# Fitting a nanobody to a condensation domain

A histidine near the end of a helix offers a hydrogen-bonding partner on a surface otherwise rich in proline, alanine and leucine. This site belongs to the target, a condensation domain-containing protein from Actinomycetes, and the binder is a 113-residue nanobody. All structures and binding effects here are computed estimates that still await experimental testing.

Target sequence: MSTQAVQSYLTHGQKRLWFLHQMDPDDPSYNIPLVLRLNGELSPPALRAAFDAVAARHEALRSRFPAEDGNPVVQVAEPGPVDVEFDDLRGTAGRPDPLIAERTNRPFDLARGPLLRVTLLRTGDTEHVLCVVLHHIVADGWSLNVLRDELAAHYTAHLRGEDAGLPAP

Starting nanobody: QVQLVESGGGLVQPGRSLRLSCAASGYISSNYVAAWYRQAPGKQRELVASIWGETLTYYADSVKGRFTISRDNGKNTVYLQMNSLKPEDTAVYYCNVFANYYWGQGTQVTVSS

Folding the sequences together gives this model.
């Protein structure tokens, strides 16, 4: 039995974004970046767990949009680990800005997903850059502030062994 | 679906060591964050250690330098090596995988003379 639910419904805004993607799949104009500089001691496991928890709560973050007979459909994956890249730039020639630009401008594949891309860069002993990129098709109806707030709640919950205390999405 | 089974708990004297194991059924990759939590009677549950991948670890201040979390992805198993045990380490230890989704039933660790 498939572990993936199929939903045949897209909003009008999602259909428009889907068709624009078909016209130019390499256009990054609908990528939405959230770039945060994190100062202080960071737990990478807690941050990663927070992304997994947020994606588990929100079907949009687990969605992909393949074509069936020339029309878009929505497929929602079961909860699973978010693909988070980690690069430690300390002691290397690597620079965060070119990596952030590359991650921000890398096209998404709406049919295959994922439509959420996360990169954590360690730039100092107590300095990190977090780069989160979403395709606009999965960001309809909620803001990057909600994403940031939920990540913070789940991060803290992981470190404290507590429930995140978030209302149902 | 993942089911978790902890083992390796027991009664030990202060200063001794124990190694906890958490064997998982089903798929868990190095992308899953694994963690050990503990809860002593009458106290809130607290994080002991967590690991992402093979090397990205985090430890509670109370256990740093004494406890080591590790994983063997080939065996779908997460470990907690507990050295220099103290009476305040007495608790039920729980394995957690994939944030709050999968929990073991716990294994008792008692440190007493």
């Amino acid at each position: 039995m498939s572990t993936q639910a199929v939903q045949s419904y897209l909003t009008h805004g999602q259909k428009r974004l889907w068709f624009l993607h078909q016209m130019d799949p390499d256009d990054p104009s609908y990528n939405i970046p959230l770039v945060l500089r994190l100062n202080g001691e960071l737990s990478p496991p807690a941050l990663r767990a927070a992304f997994d928890a947020v994606a588990a709560r929100h079907e949009a973050l687990r969605s992909r949009f393949p074509a069936e007979d020339g029309n878009p459909v929505v497929q929602v994956a079961e909860p699973g680990p978010v693909d988070v890249e980690f690069d430690d730039l300390r002691g290397t020639a690597g620079r965060p800005d070119p990596l952030i630009a590359e991650r921000t401008n890398r096209p998404f594949d709406l049919a295959r997903g994922p439509l959420l891309r996360v990169t954590l860069l360690r730039t100092g002993d107590t300095e990190h850059v977090l780069c989160v990129v979403l395709h606009h098709i999965v960001a309809d109806g909620w803001s990057l502030n909600v994403l940031r707030d939920e990540l913070a709640a789940h991060y803290t919950a992981h470190l404290r062994g507590e429930d995140a205390g978030l209302p149902a999405p | 679906q993942v089911q978790l089974v902890e083992s390796g708990g027991g009664l030990v004297q202060p200063g001794r060591s124990l190694r906890l194991s958490c064997a998982a059924s089903g798929y868990i990759s190095s992308n899953y964050v694994a963690a050990w939590y503990r809860q002593a009677p009458g106290k809130q549950r607290e994080l002991v250690a967590s690991i992402w991948g093979e090397t990205l670890t985090y430890y509670a201040d109370s256990v740093k330098g004494r406890f080591t979390i590790s994983r063997d992805n080939g065996k779908n198993t997460v470990y907690l090596q507990m050295n220099s045990l103290k009476p305040e380490d007495t608790a039920v230890y729980y394995c957690n995988v994939f944030a709050n989704y999968y929990w073991g039933q716990g294994t008792q660790v008692t440190v007493s003379s």

Numbering runs sequentially along each chain and follows no antibody scheme. The histidine is target H158, and the site extends across a helix carrying P45 and R48 to a loop at P79–P81. Each variant makes one swap in the working design, the best nanobody so far, and is compared with it.

## 1. F98Y

Q: Would F98Y, in CDR3, be preferred over the working design for engaging the target?

A: No, the working design is predicted to bind far better. Binder F98 rests against target D52, P79 and G80, whereas the tyrosine variant cannot be placed reliably. The added hydroxyl may crowd this spot or become buried without a suitable partner.

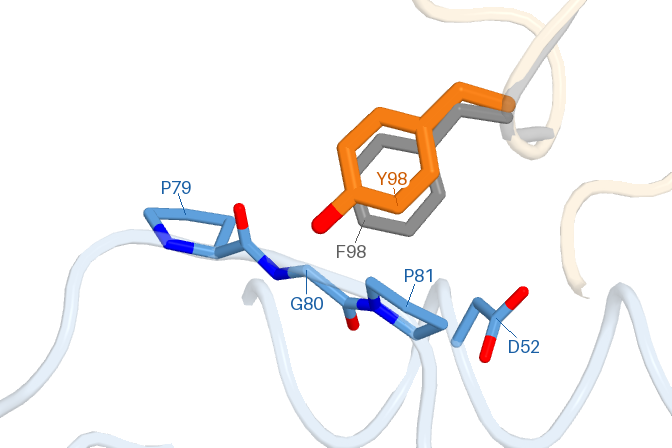
F98Y near target D52, P79, G80 and P81, with the old side chain gray, the new one orange and target residues blue. Here and below, any dashes link polar atoms that lie close in one sampled model; the text follows the consensus of the predictions, so the two can differ.

## 2. Y58K

Q: Is the CDR2 variant Y58K a stronger binder?

A: No, it is predicted to be much weaker. Binder Y58 lies against target S43, P45 and L159, and with lysine no dependable complex emerges. Although the acidic target E41 is nearby, a flexible, charged chain probably cannot replace a broad ring against proline and leucine.

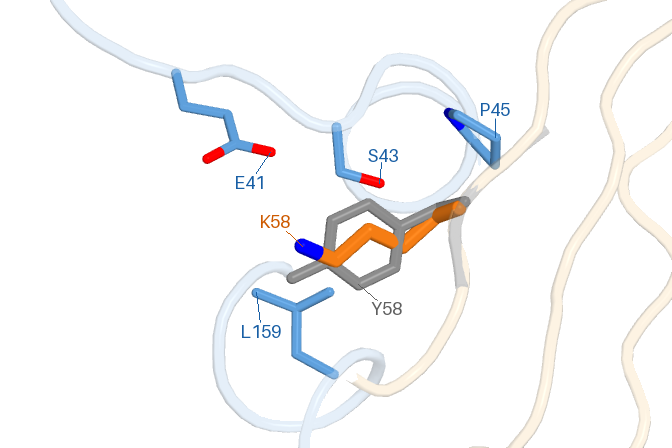
Y58K near target E41, S43, P45 and L159.

## 3. S50Q

Q: What binding outcome is expected for S50Q, in CDR2?

A: Binding is likely to be severely impaired. Binder S50 hydrogen-bonds to target H158, while the glutamine variant has no trustworthy placement. Glutamine can also form hydrogen bonds, but its longer reach may put the polar group beyond the histidine.

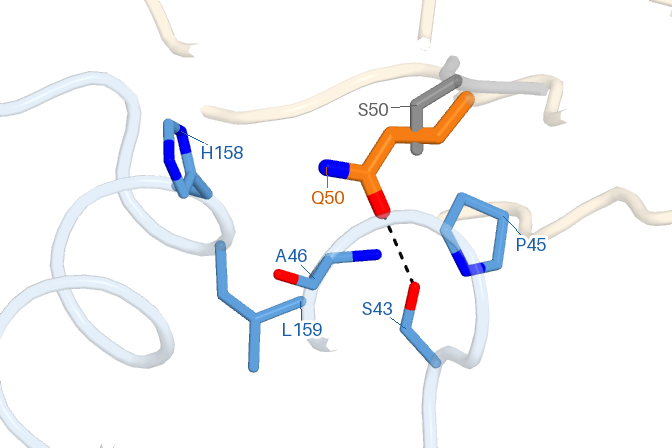
S50Q near target P45, H158 and L159.

## 4. S50D

Q: Does S50D outperform the working design at binding?

A: No, it underperforms badly in the prediction. The serine's bond to target H158 gives way to an uncertain binding arrangement. Aspartate is shorter than glutamine, but burying its charge beside target P45 is probably costly.

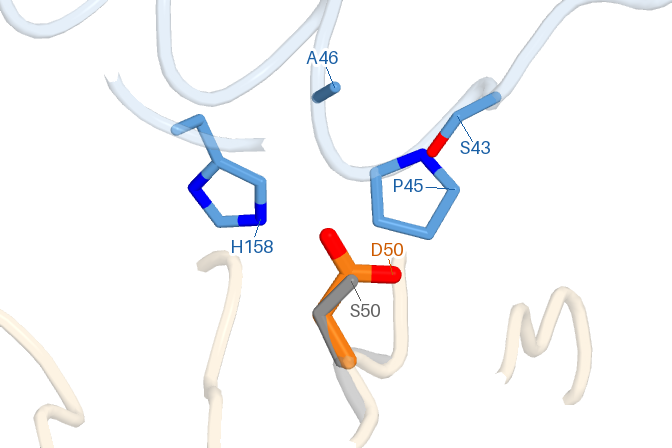
S50D near target P45, A46 and H158, with the designs superimposed.

## 5. S50Y

Q: Would S50Y be favored over the working design?

A: No, the working design is favored by a wide computed margin. Tyrosine keeps a hydroxyl, yet the model finds no convincing way to dock the variant. On the far end of a large ring, that hydroxyl is unlikely to reproduce serine's bond to target H158.

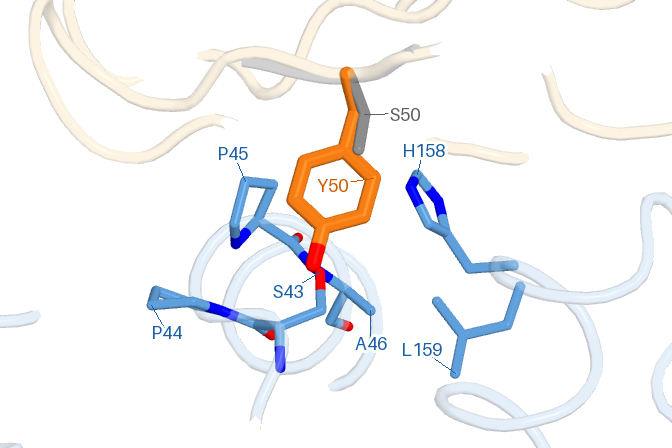
S50Y near target P45, H158 and L159, with the designs superimposed.

## 6. T57R

Q: Does T57R, in CDR2, make a stronger binder?

A: No, it is predicted to bind about as well. Threonine and arginine both merely graze target P45, suggesting that this side chain points mostly away from the interface. Binder A99 settles against target A49 in this variant, but without an overall gain, so T57 stays.

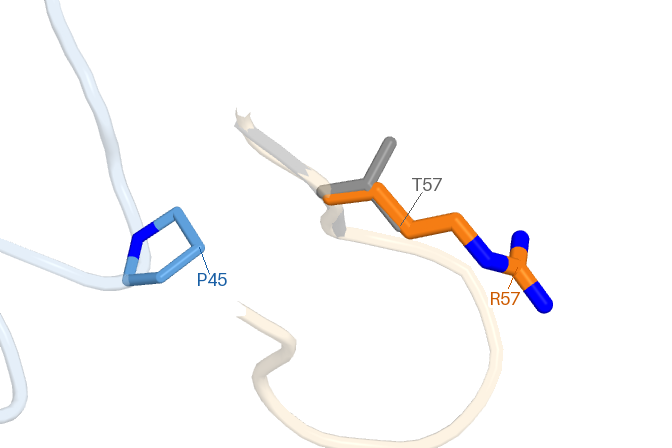
T57R near target P45.

## 7. S50V

Q: How is S50V expected to affect binding?

A: It is likely to impair binding greatly, and the variant's position on the target is unresolved. Valine is only modestly larger than serine, but it is branched and cannot hydrogen-bond to target H158. Compactness alone appears insufficient here.

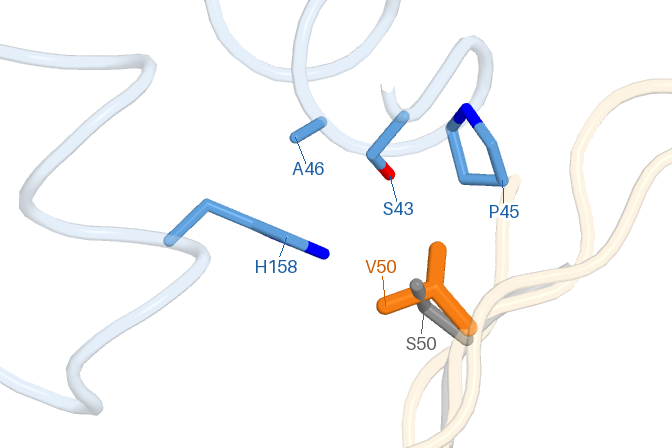
S50V near target P45, A46 and H158, with the designs superimposed.

## 8. S50L

Q: Does S50L outperform the working design?

A: No, it falls far short in the prediction. Leucine gives up the hydrogen bond to target H158, and no reliable complex is found. A nonpolar side chain might seem suited to nearby target P45, but this one probably needs more room than the original arrangement allows.

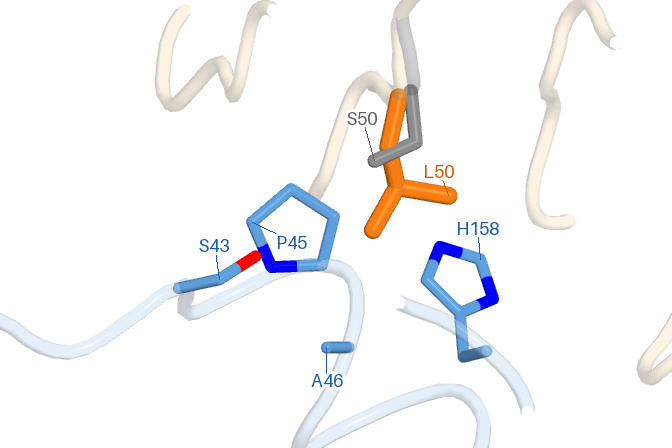
S50L near target S43, P45 and H158, with the designs superimposed.

## 9. Y32L

Q: Would Y32L, in CDR1, be preferred for engaging the target?

A: No, neither design is predicted to bind better. Binder Y32 leans on target P81, whereas leucine makes no consistent contact and the nanobody docks differently. The tie therefore does not show that the ring is dispensable in the original arrangement. The working design keeps Y32.

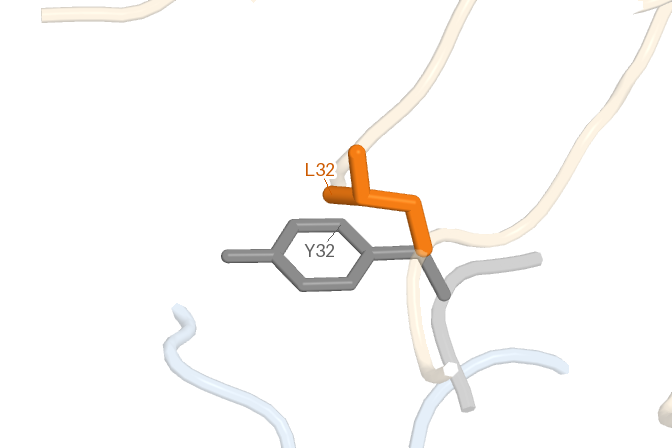
Y32L with the designs superimposed and no target residue close enough to draw.

## 10. W52E

Q: Is the CDR2 variant W52E a stronger binder?

A: No, its predicted binding is far weaker. Binder W52 covers target P44, P45, R48, V84 and F86, and the glutamate variant finds no secure placement. Glutamate could in principle pair with target R48, but it would probably leave this largely nonpolar patch poorly filled.

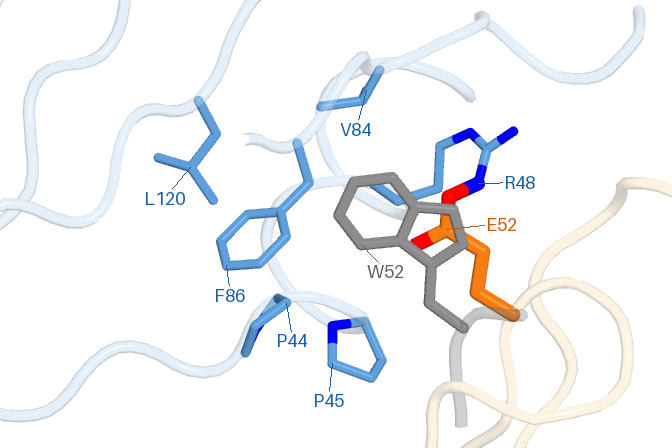
W52E near target P44, P45, R48, V84 and F86.

## 11. S50M

Q: What outcome is expected for S50M?

A: Binding is likely comparable to that of the working design. The nanobody docks differently, however, with methionine against target R148 and D149 in place of serine's bond to H158. This looks like an alternative way of binding, and it gives no evidence that methionine fits the original one. S50 stays.

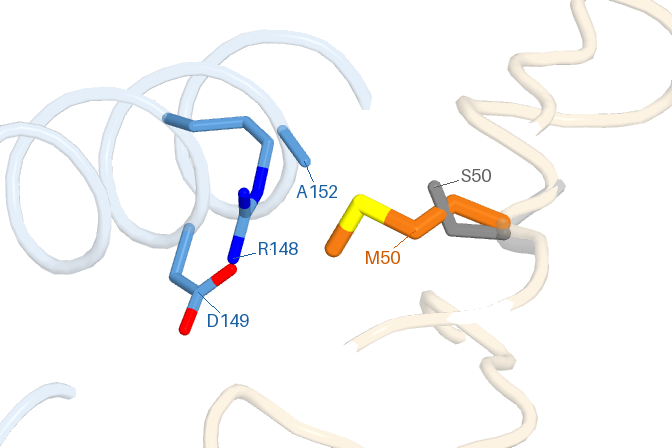
S50M near target R148, D149 and A152, with the designs superimposed.

## 12. A99G

Q: Does A99G, in CDR3, outperform the working design?

A: No, it is predicted to underperform by a large margin. Binder A99 only brushes target A49 and A53, yet with glycine the docking becomes uncertain. Such light contacts hardly explain the loss. Glycine may loosen the loop that also positions binder F98.

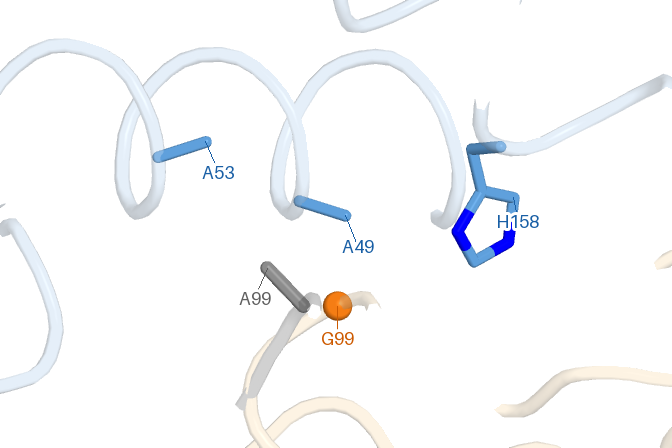
A99G near target A49, A53 and H158, with the designs superimposed.

## 13. A35Y

Q: Would A35Y, at the end of CDR1, be preferred over the working design?

A: No, the working design is expected to bind much better. Binder A35 sits just within reach of target H158, and the tyrosine variant yields no credible complex. A light contact need not mean spare room: the ring probably overfills the space between the proteins.

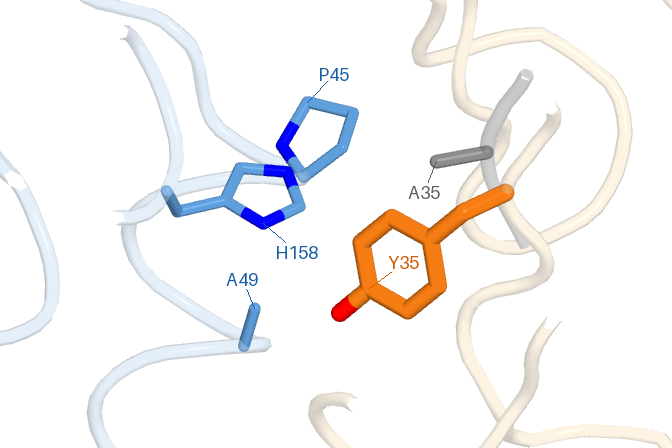
A35Y near target P45, A49 and H158.

## 14. N31D

Q: Is the CDR1 variant N31D a stronger binder?

A: Yes, it is predicted to be stronger. Both residues hydrogen-bond through their backbone to target R48 and rest against target P81, so the contacts alone do not explain the gain. Aspartate plausibly adds attraction to the positive arginine while keeping asparagine's shape, although no salt bridge is seen. N31D enters the working design.

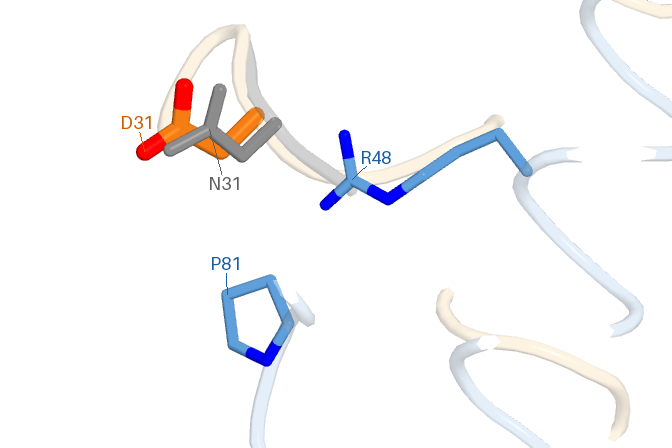
N31D near target R48 and P81.

## 15. F98S

Q: What is the expected outcome of F98S, in CDR3?

A: Binding is likely impaired relative to the working design, which now carries D31. The phenyl ring's contacts with target D52, P79 and G80 disappear, and the nanobody docks differently, with serine just skimming target L166. Together with F98Y, this suggests that the spot suits an aromatic ring without a polar tip.

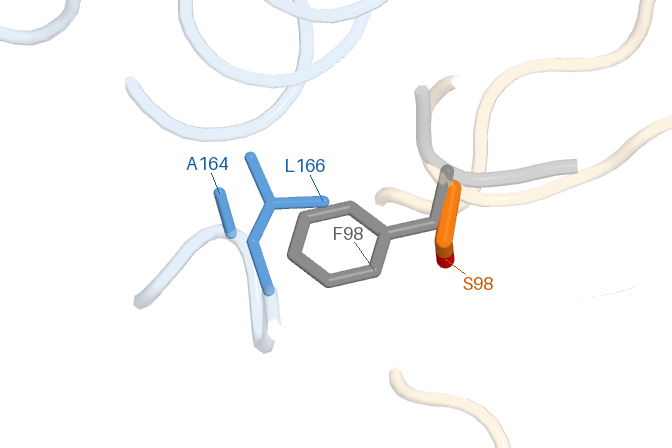
F98S near target A164 and L166, with the designs superimposed.

## 16. I51F

Q: Does I51F, in CDR2, outperform the working design?

A: No, it performs far worse in the prediction. Both side chains have only glancing contact with target P45, which leaves the loss unexplained. This position usually faces a nanobody's core, so a bulkier ring may disturb the neighboring binder residues S50 and W52.

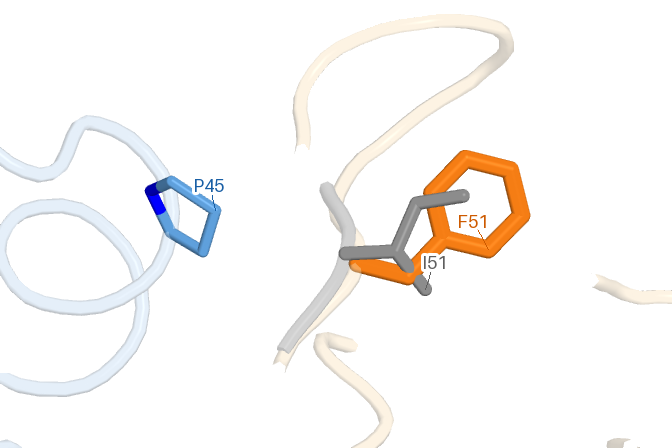
I51F near target P45.

## 17. E54S

Q: Would E54S, in CDR2, be preferred for engaging the target?

A: No, neither design has a predicted advantage. Neither glutamate nor serine keeps a lasting contact with the target. The position probably faces solvent, where either polar residue is comfortable, and E54 stays.

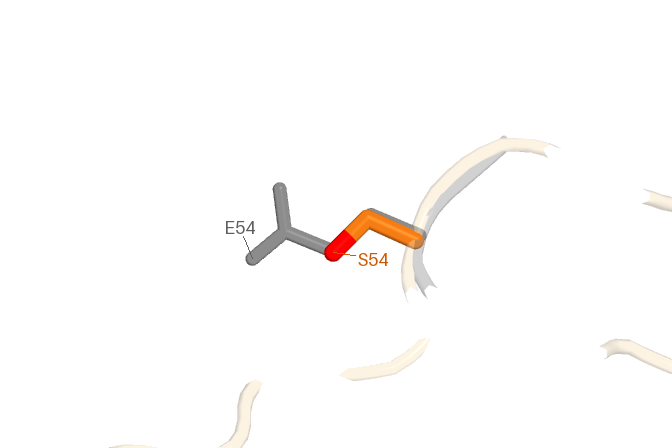
E54S, with no target residue close enough to draw.

## 18. N100L

Q: Is the CDR3 variant N100L a stronger binder?

A: Yes, stronger binding is predicted. Binder N100 has no persistent target contact, while leucine reaches target A157, next to H158. Covering the alanine's methyl group with a nonpolar side chain plausibly extends the interface at its edge. N100L joins the working design.

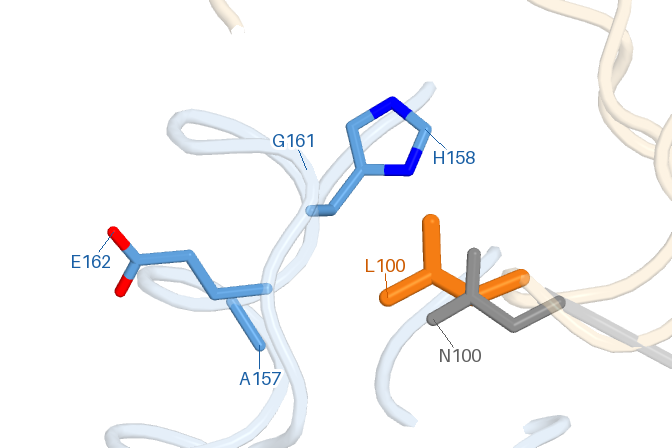
N100L near target A157, H158, G161 and E162.

## The resulting design

The best design overall carries N31D and N100L. It is predicted to bind better than the starting nanobody, and its interface is modelled with confidence.

Final nanobody: QVQLVESGGGLVQPGRSLRLSCAASGYISSDYVAAWYRQAPGKQRELVASIWGETLTYYADSVKGRFTISRDNGKNTVYLQMNSLKPEDTAVYYCNVFALYYWGQGTQVTVSS

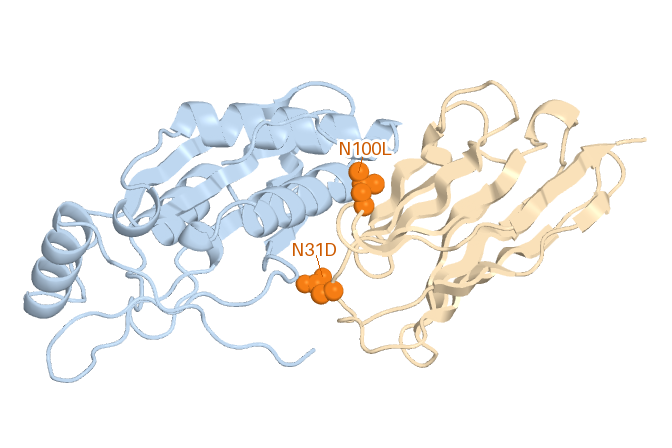
The whole final complex, with the target pale blue, the binder pale orange and the side chains of D31 and L100 as orange spheres.

## What this target wants from a binder

The predictions favor aromatic side chains over the target's proline-rich patches. Binder W52 covers the surface from target P44 to F86, Y58 lies over target P45 and L159, and F98 meets target D52, P79 and G80. Around target H158 they favor small residues: serine at binder position 50 for its hydrogen bond, and alanine at 35.

At the edges, the predictions favor aspartate at binder position 31 near target R48, and leucine at 100 against target A157. They also favor keeping binder A99 and I51, which may support the loops.

Other modelled contacts are untested by swaps. Binder V33 lies against target P45, R48 and A49. In the framework, Y37 and R45 hydrogen-bond to the backbone of target H158 and G161 respectively, L47 meets target L159, and K64 forms a salt bridge with target E41 in the final model.

The predictions argue against replacing binder W52 or Y58 with charged residues, altering the ring at 98, adding bulk at 35 or 51, and putting glycine at 99. They also discourage replacing S50, since no substitute tried keeps the original binding arrangement with confidence.